# Substitutions in a minibinder directed against an actinomycete superoxide dismutase

Target, superoxide dismutase from Actinomycetes (possibly a single domain): MTATGSDHTSPGNGIPGNPGPGPAILAAQQAAGVVAAKHRGDFAGAENLLAAMGDERTQARGFCLLAELALALVRTQTGQSMDDLVQELCLLMAEATHAGPPIAD

Starting binder, 65 residues: MKLSPVTTGAFFTMAALLILLKKQNPERSDEEIIEEIIRDFEPFLTKEETEVAARFLQLVAERYK

Folding the sequences together gives this model.
Amino acid sequence: MTATGSDHTSPGNGIPGNPGPGPAILAAQQAAGVVAAKHRGDFAGAENLLAAMGDERTQARGFCLLAELALALVRTQTGQSMDDLVQELCLLMAEATHAGPPIAD
Amino acid sequence: MKLSPVTTGAFFTMAALLILLKKQNPERSDEEIIEEIIRDFEPFLTKEETEVAARFLQLVAERYK
């Protein structure tokens, strides 16, 4: 039984079931472009690209995905689980934020 | 101080870069690599955050010899 539902030609868009790269991957590509521009010394271009990424949430998403990829590479060299690596870095961050100038009492 | 979620992500990226660059460039001193990373991320950080980042990266370098 070829019970083909004849969905009729629709001009234009809307081909379902074939999504492109996710928003996080696009944000990561944009963040990588900012880094590449800065590396070339194109600081005005880097600022324009950063602004084009949109709000802080979009910027955070892009840099978070880049961080995930970089940490995955670190894990191939250290053998740590992602949980162990992240936990260690979080402890070091906490130490750095508390290691500021002595607070007079 | 408290780090925003964006700044926290940047700190993770900087730490990963430091660890990877140390491995790839054993002839460069930790201080040289840290200064390069800080220079690259400075436009995304406040002055106070940049100072914390320098301390953080030194701690990471000590942990990942």
């Amino acid at each position: 039984m070829t019970a083909t539902g004849s969905d009729h030609t629709s001009p234009g868009n809307g081909i379902p079931g074939n999504p492109g790269p996710g928003p996080a991957i696009l944000a990561a590509q944009q963040a990588a472009g900012v880094v590449a521009a800065k590396h070339r010394g194109d600081f005005a271009g880097a600022e324009n690209l950063l602004a084009a990424m949109g709000d802080e949430r979009t910027q955070a998403r892009g840099f978070c995905l880049l961080a995930e990829l970089a940490l995955a590479l670190v894990r191939t060299q250290t053998g740590q689980s992602m949980d162990d690596l992240v936990q260690e870095l979080c402890l070091l961050m906490a130490e750095a934020t508390h290691a500021g100038p002595p607070i007079a009492d | 101080m408290k780090l925003s979620p964006v700044t926290t992500g940047a700190f993770f990226t900087m730490a990963a870069l430091l660890i990877l660059l140390k491995k790839q460039n054993p002839e460069r001193s930790d201080e040289e690599i840290i200064e390069e990373i800080i220079r690259d991320f400075e436009p995304f950080l406040t002055k106070e955050e940049t100072e914390v980042a320098a301390r953080f990266l030194q701690l990471v370098a000590e942990r990942y010899k």

The site was helical and largely nonpolar. Binder helix 1 lay along the target stretch from Ala60 to Gln77 and also reached target Leu89 and Met93. Helix 3 ran beside target residues Glu88 to Ala99, and helix 2 met target Lys38 and Leu50.

All structures and binding effects described here were computed, and none was measured. A script chose the substitutions and applied them to the parent sequence, meaning the best binder up to that point.

1. With glutamine in place of Asp40 and glutamate in place of Tyr64, the variant ranked lower than the parent sequence. Asp40, in helix 2, had hydrogen-bonded through its backbone to target Lys38. Tyr64, in the C-terminal loop, had rested against target Thr78 and hydrogen-bonded to Gln80 and Glu88. The new complex could not be modelled reliably, but a carboxylate near Glu88 may have been repelled.

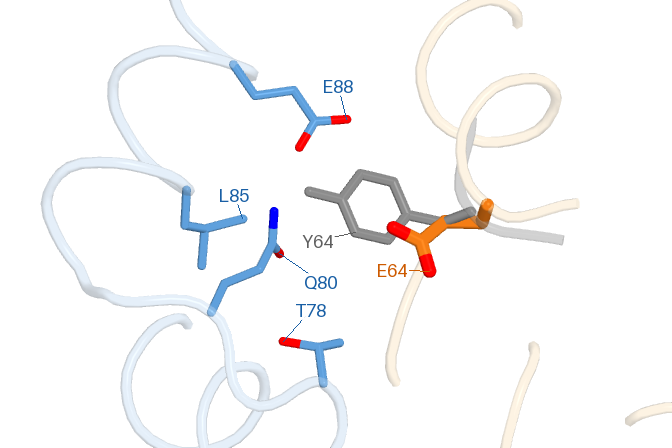
Glutamate (orange) in place of binder Tyr64 (gray), with target Thr78, Gln80, Leu85 and Glu88 (blue). Each close-up shows one of several predicted models, with close polar atoms joined by dashes; the discussion ignores those that don't recur across predictions.

2. Computed binding fell sharply with tyrosine in place of Phe56 and glutamate in place of Val60. Both helix 3 residues had contacted target Leu92, and Phe56 also met Met93. No dependable structure emerged, although burying a hydroxyl and a charge against these nonpolar side chains would probably be costly.

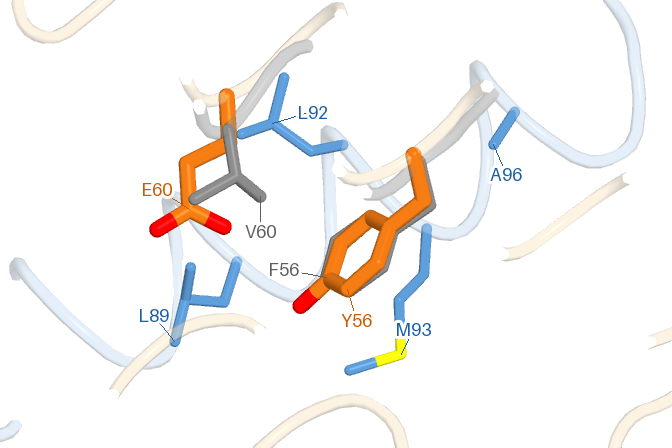
Tyrosine and glutamate in place of binder Phe56 and Val60, with target Leu89, Leu92, Met93 and Ala96.

3. A variant carrying arginine in place of Phe12 and isoleucine in place of Phe56 was predicted to bind worse. From helix 1, Phe12 had occupied a hydrophobic pocket formed by target Leu71, Val86, Leu89, Cys90 and Met93. The variant's placement was uncertain. Arginine presumably suited that pocket poorly, while isoleucine may have covered less of target Leu92 and Met93.

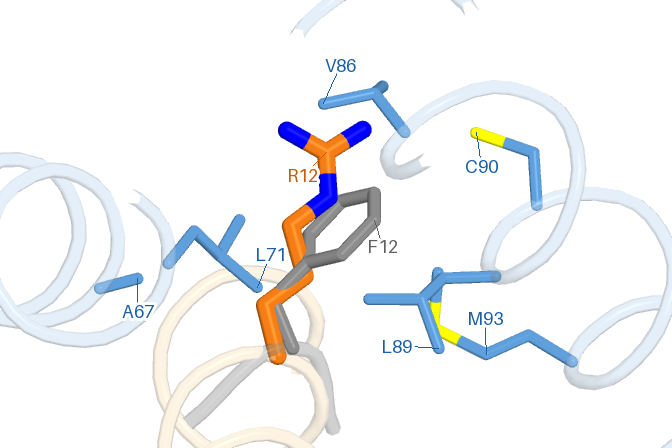
Arginine in place of binder Phe12, with target Leu71, Val86, Leu89, Cys90 and Met93.

4. Arginine in place of Lys23, together with aspartate in place of Tyr64, was predicted to impair binding. Lys23, in helix 1, had lain against target Gln77. The new contacts could not be established, but arginine preserved the charge, making the exchange of a ring for an acid beside target Glu88 the likelier cause.

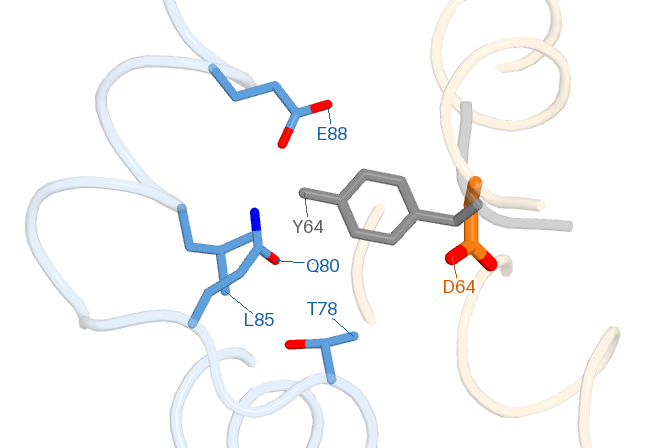
Aspartate in place of binder Tyr64, with target Thr78, Gln80, Leu85 and Glu88.

5. Threonine in place of Phe44 left computed binding essentially unchanged, and the parent sequence was retained. The smaller helix 2 residue still touched target Lys38 but no longer reached Leu50, suggesting that the ring contributed little in this background.

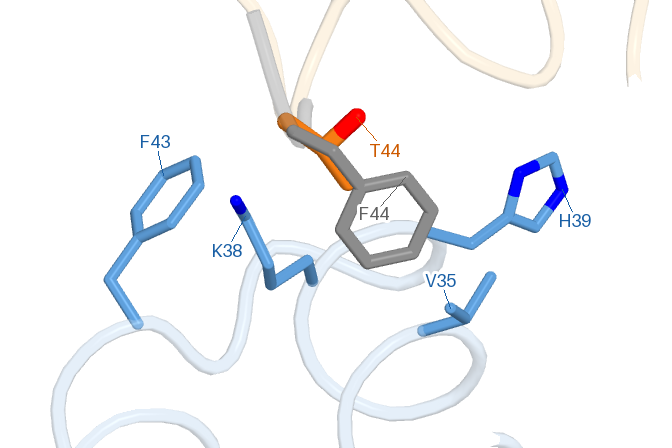
Threonine in place of binder Phe44, with the old binder overlaid on the new pose beside target Val35, Lys38, His39 and Phe43.

6. With glutamine in place of Met1 and arginine in place of Phe44, the variant ranked about level and was not adopted. The N-terminal glutamine kept the contact with target Thr97, whereas Arg44 lost target Leu50 and only grazed Lys38. Binder Arg55 gained packing against target Ala96, and binder Leu3 lost its contact with Thr97. Position 44 again appeared tolerant.

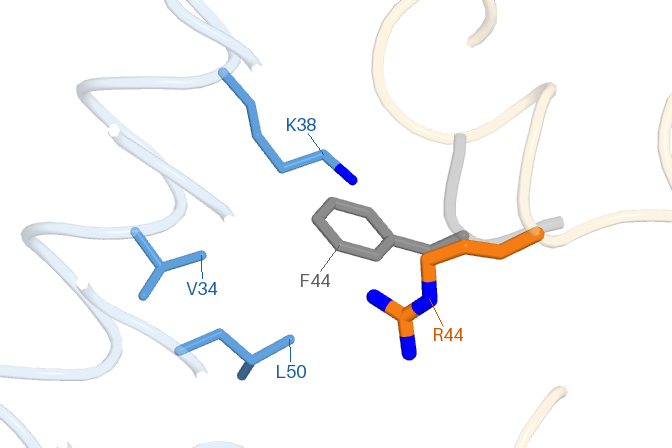
Arginine in place of binder Phe44, with target Val34, Lys38 and Leu50.

7. Proline in place of Phe12 and glycine in place of Lys23 lowered computed binding. The substitutions removed the ring from the pocket around target Leu89 and the side chain that had met target Gln77. Both new residues also tend to destabilize helices, so helix 1 may have suffered, though no trustworthy model was available to show it.

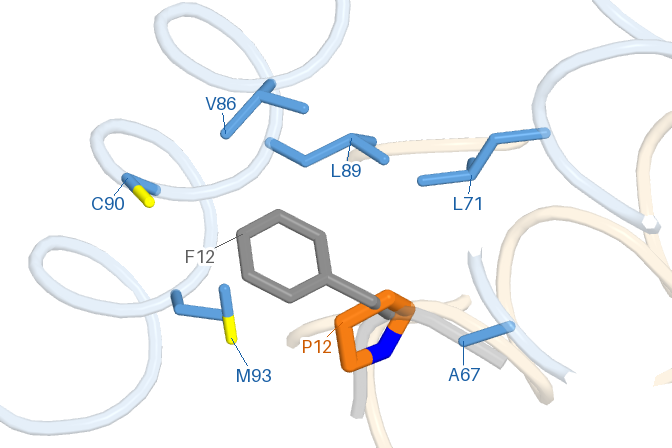
Proline in place of binder Phe12, with target Leu71, Val86, Leu89, Cys90 and Met93.

8. The variant with glutamine in place of Arg55 and alanine in place of Tyr64 ranked lower. Arg55, in helix 3, had hydrogen-bonded to the backbone of target Ala96 and touched Ala99. The binding mode was unresolved, but alanine could not reproduce tyrosine's hydrogen bonds to target Gln80 and Glu88, and glutamine may have fallen short of Ala96.

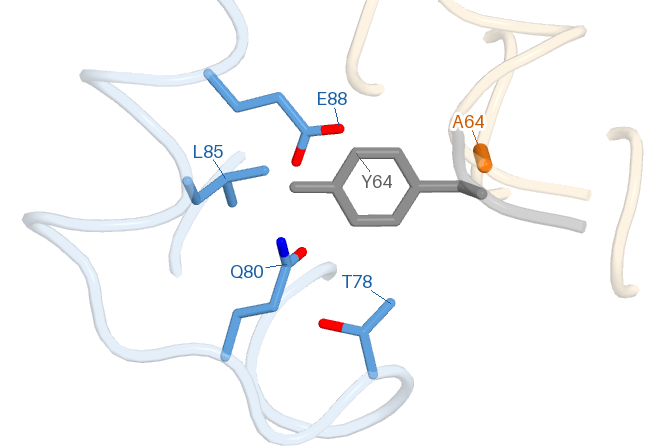
Alanine in place of binder Tyr64, with target Thr78, Gln80, Leu85 and Glu88.

9. Binding was predicted to worsen with leucine in place of Ala16 and histidine in place of Phe56. Ala16, in helix 1, had sat against target Ala70 and Leu71, where leucine may have been too bulky. Histidine would also have offered target Leu92 and Met93 a more polar ring. Without a reliable complex, neither explanation could be checked.

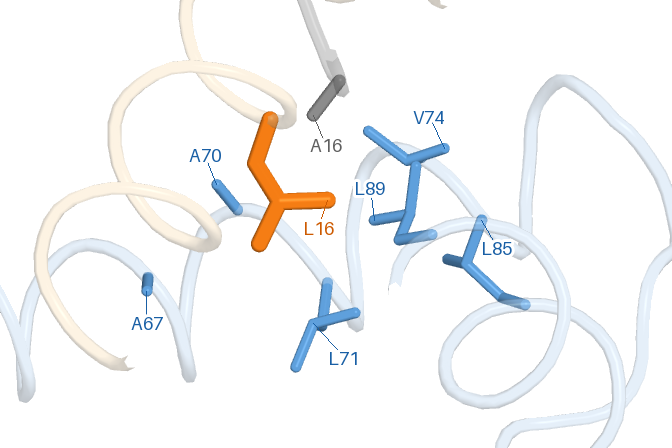
Leucine in place of binder Ala16, with target Ala67, Ala70, Leu71 and Val74.

10. Computed binding went down with tyrosine in place of Leu20 and lysine in place of Tyr64. Leu20, in helix 1, had contacted target Leu73 and Val74, which may have accommodated a larger, more polar residue poorly. The variant could not be positioned with confidence, and any attraction between Lys64 and target Glu88 apparently failed to offset the losses.

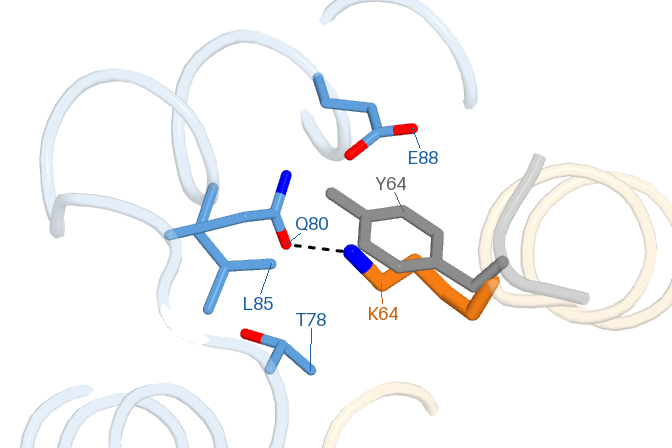
Lysine in place of binder Tyr64, with target Thr78, Gln80, Leu85 and Glu88.

11. Tryptophan in place of Leu20 and isoleucine in place of Phe56 were together predicted to impair binding. No clear arrangement was obtained. Since both positions stayed hydrophobic, shape probably mattered, either against target Leu73 and Val74 or against target Leu92 and Met93.

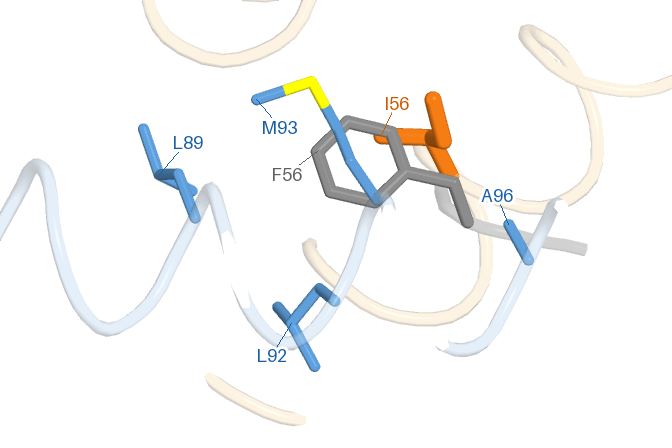
Isoleucine in place of binder Phe56, with target Leu89, Leu92, Met93 and Ala96.

12. Alanine in place of Ile19 gave a variant that ranked lower. Ile19 had reached from helix 1 to target Val74, and shortening it was enough to leave the complex poorly defined. Its nonpolar bulk probably supported that contact, the binder's own fold, or both.

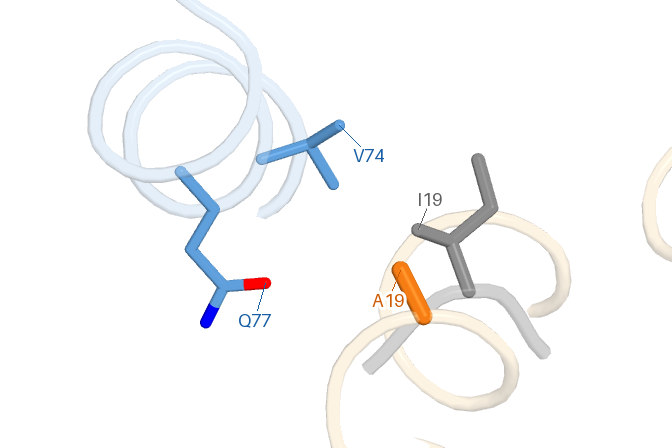
Alanine in place of binder Ile19, with target Val74 and Gln77.

13. With isoleucine in place of Ala15 and tyrosine in place of Phe56, the variant was predicted to bind far worse. Ala15, in helix 1, had faced target Leu89, where a branched residue may have caused crowding. No credible structure resulted. Both variants containing Tyr56 fell steeply, which cast suspicion on a hydroxyl near target Leu92 and Met93, although neither isolated it.

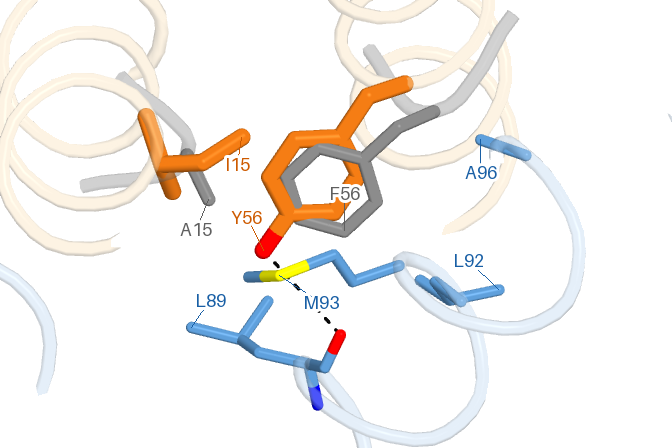
Isoleucine and tyrosine in place of binder Ala15 and Phe56, with target Leu89, Leu92, Met93 and Ala96.

14. Phenylalanine in place of Arg39 raised computed binding greatly, and this variant became the parent sequence. Arg39, in helix 2, had made no persistent target contact. Phe39 lay against target Lys38 and Phe43 and formed a backbone hydrogen bond to Lys38. Binder Ala10 now met target Phe63, and target His39 gained a contact with binder Glu36 and a hydrogen bond with binder Asp40. Binder Phe44 lost its contact with Lys38. The new ring plausibly anchored helix 2 by pairing with an aromatic neighbour and the aliphatic part of the lysine.

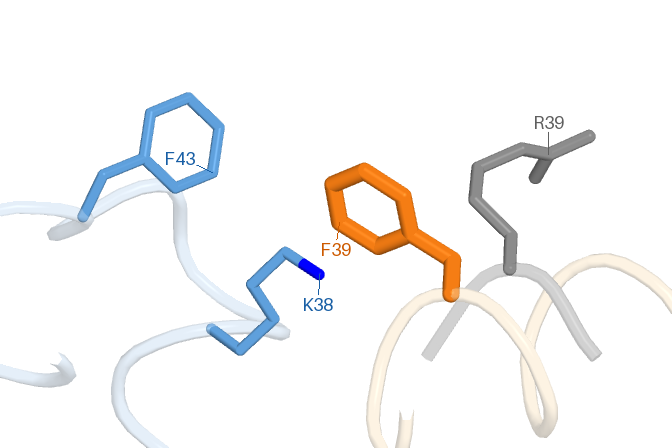
Phenylalanine in place of binder Arg39, with target Lys38 and Phe43.

15. The variant with tyrosine in place of Ala16 and methionine in place of Phe39 ranked far lower than the new parent sequence. Its geometry remained uncertain. Tyrosine may have crowded target Ala70 and Leu71, as proposed for leucine, while methionine gave up the aromatic pairing with target Phe43.

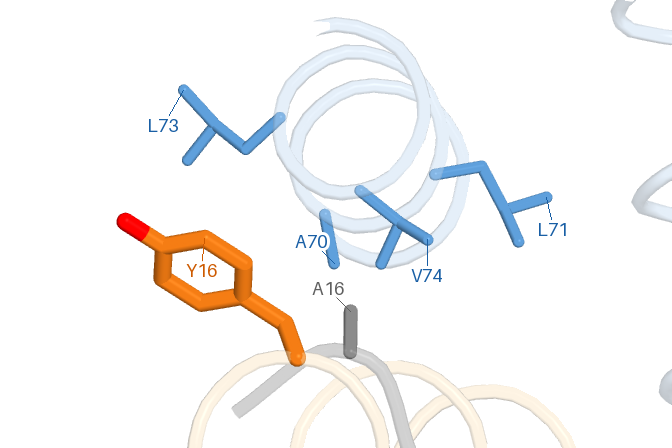
Tyrosine in place of binder Ala16, with target Ala70, Leu71, Leu73 and Val74.

16. Histidine in place of Lys2 and arginine in place of Val6 were predicted to improve binding, and both were carried forward. Loop position 2 had no lasting target contact before or after. In helix 1, Arg6 kept the contacts that valine had made in the parent sequence with target Glu56, Gln59, Ala60 and Phe63, and added a hydrogen bond to Gln59. Binder Ser4 gained a hydrogen bond to target Glu56, and binder Thr8 a contact with target Met93. Arginine, with its aliphatic stem and polar tip, was the likelier contributor, but it was not tested alone.

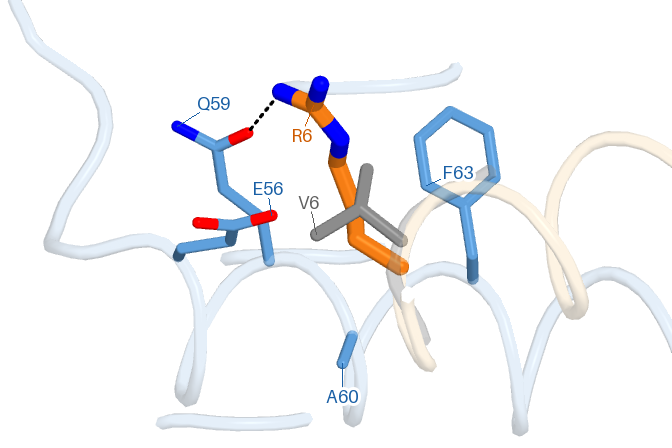
Arginine in place of binder Val6, with target Glu56, Gln59, Ala60 and Phe63.

17. Tyrosine in place of Glu48 made no appreciable difference to computed binding and was not kept. Glu48, in helix 3, had not engaged the target consistently, and the tyrosine merely brushed target Thr97, probably burying too little surface to matter.

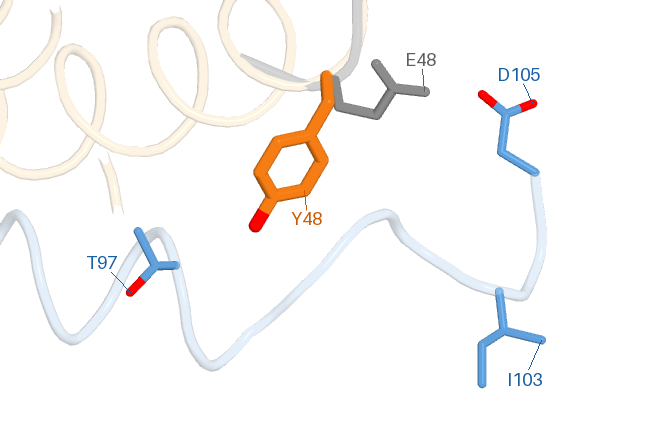
Tyrosine in place of binder Glu48, with target Thr97, Ile103 and Asp105.

The best design was variant 16, which ranked far higher than the starting binder and had a confidently predicted interface. It carried histidine in place of Lys2, arginine in place of Val6 and phenylalanine in place of Arg39.

Final binder: MHLSPRTTGAFFTMAALLILLKKQNPERSDEEIIEEIIFDFEPFLTKEETEVAARFLQLVAERYK

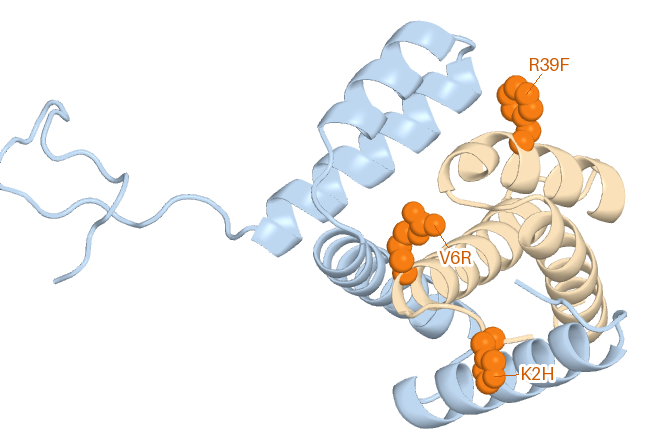
The final complex, with the target in pale blue, the binder in pale orange and the side chains that differ from the start as orange spheres.

Overall, the predictions favored a binder with a closely fitted nonpolar core: Phe12 in the pocket between target Leu71 and Met93, Ile19 and Leu20 against target Val74, and Phe56 and Val60 along target Leu89 to Met93, with small residues at binder positions 15 and 16. Around that core they favored an aromatic ring at binder position 39, beside target Lys38 and Phe43, and side chains able both to pack and to hydrogen-bond, namely Arg6 at target Gln59 and Tyr64 at target Gln80 and Glu88. Of these preferences, only those at positions 19 and 39 rested on single substitutions.

Binder position 48 tolerated tyrosine. Position 44 tolerated change in the starting design, although its broader final contacts, including target Val34, Met53 and Phe63, were never probed. The predictions disfavored variants that put charged or polar groups in the core, enlarged Ala15, Ala16 or Leu20, shortened Ile19, introduced helix-breaking residues into helix 1, or replaced Phe56 or Tyr64.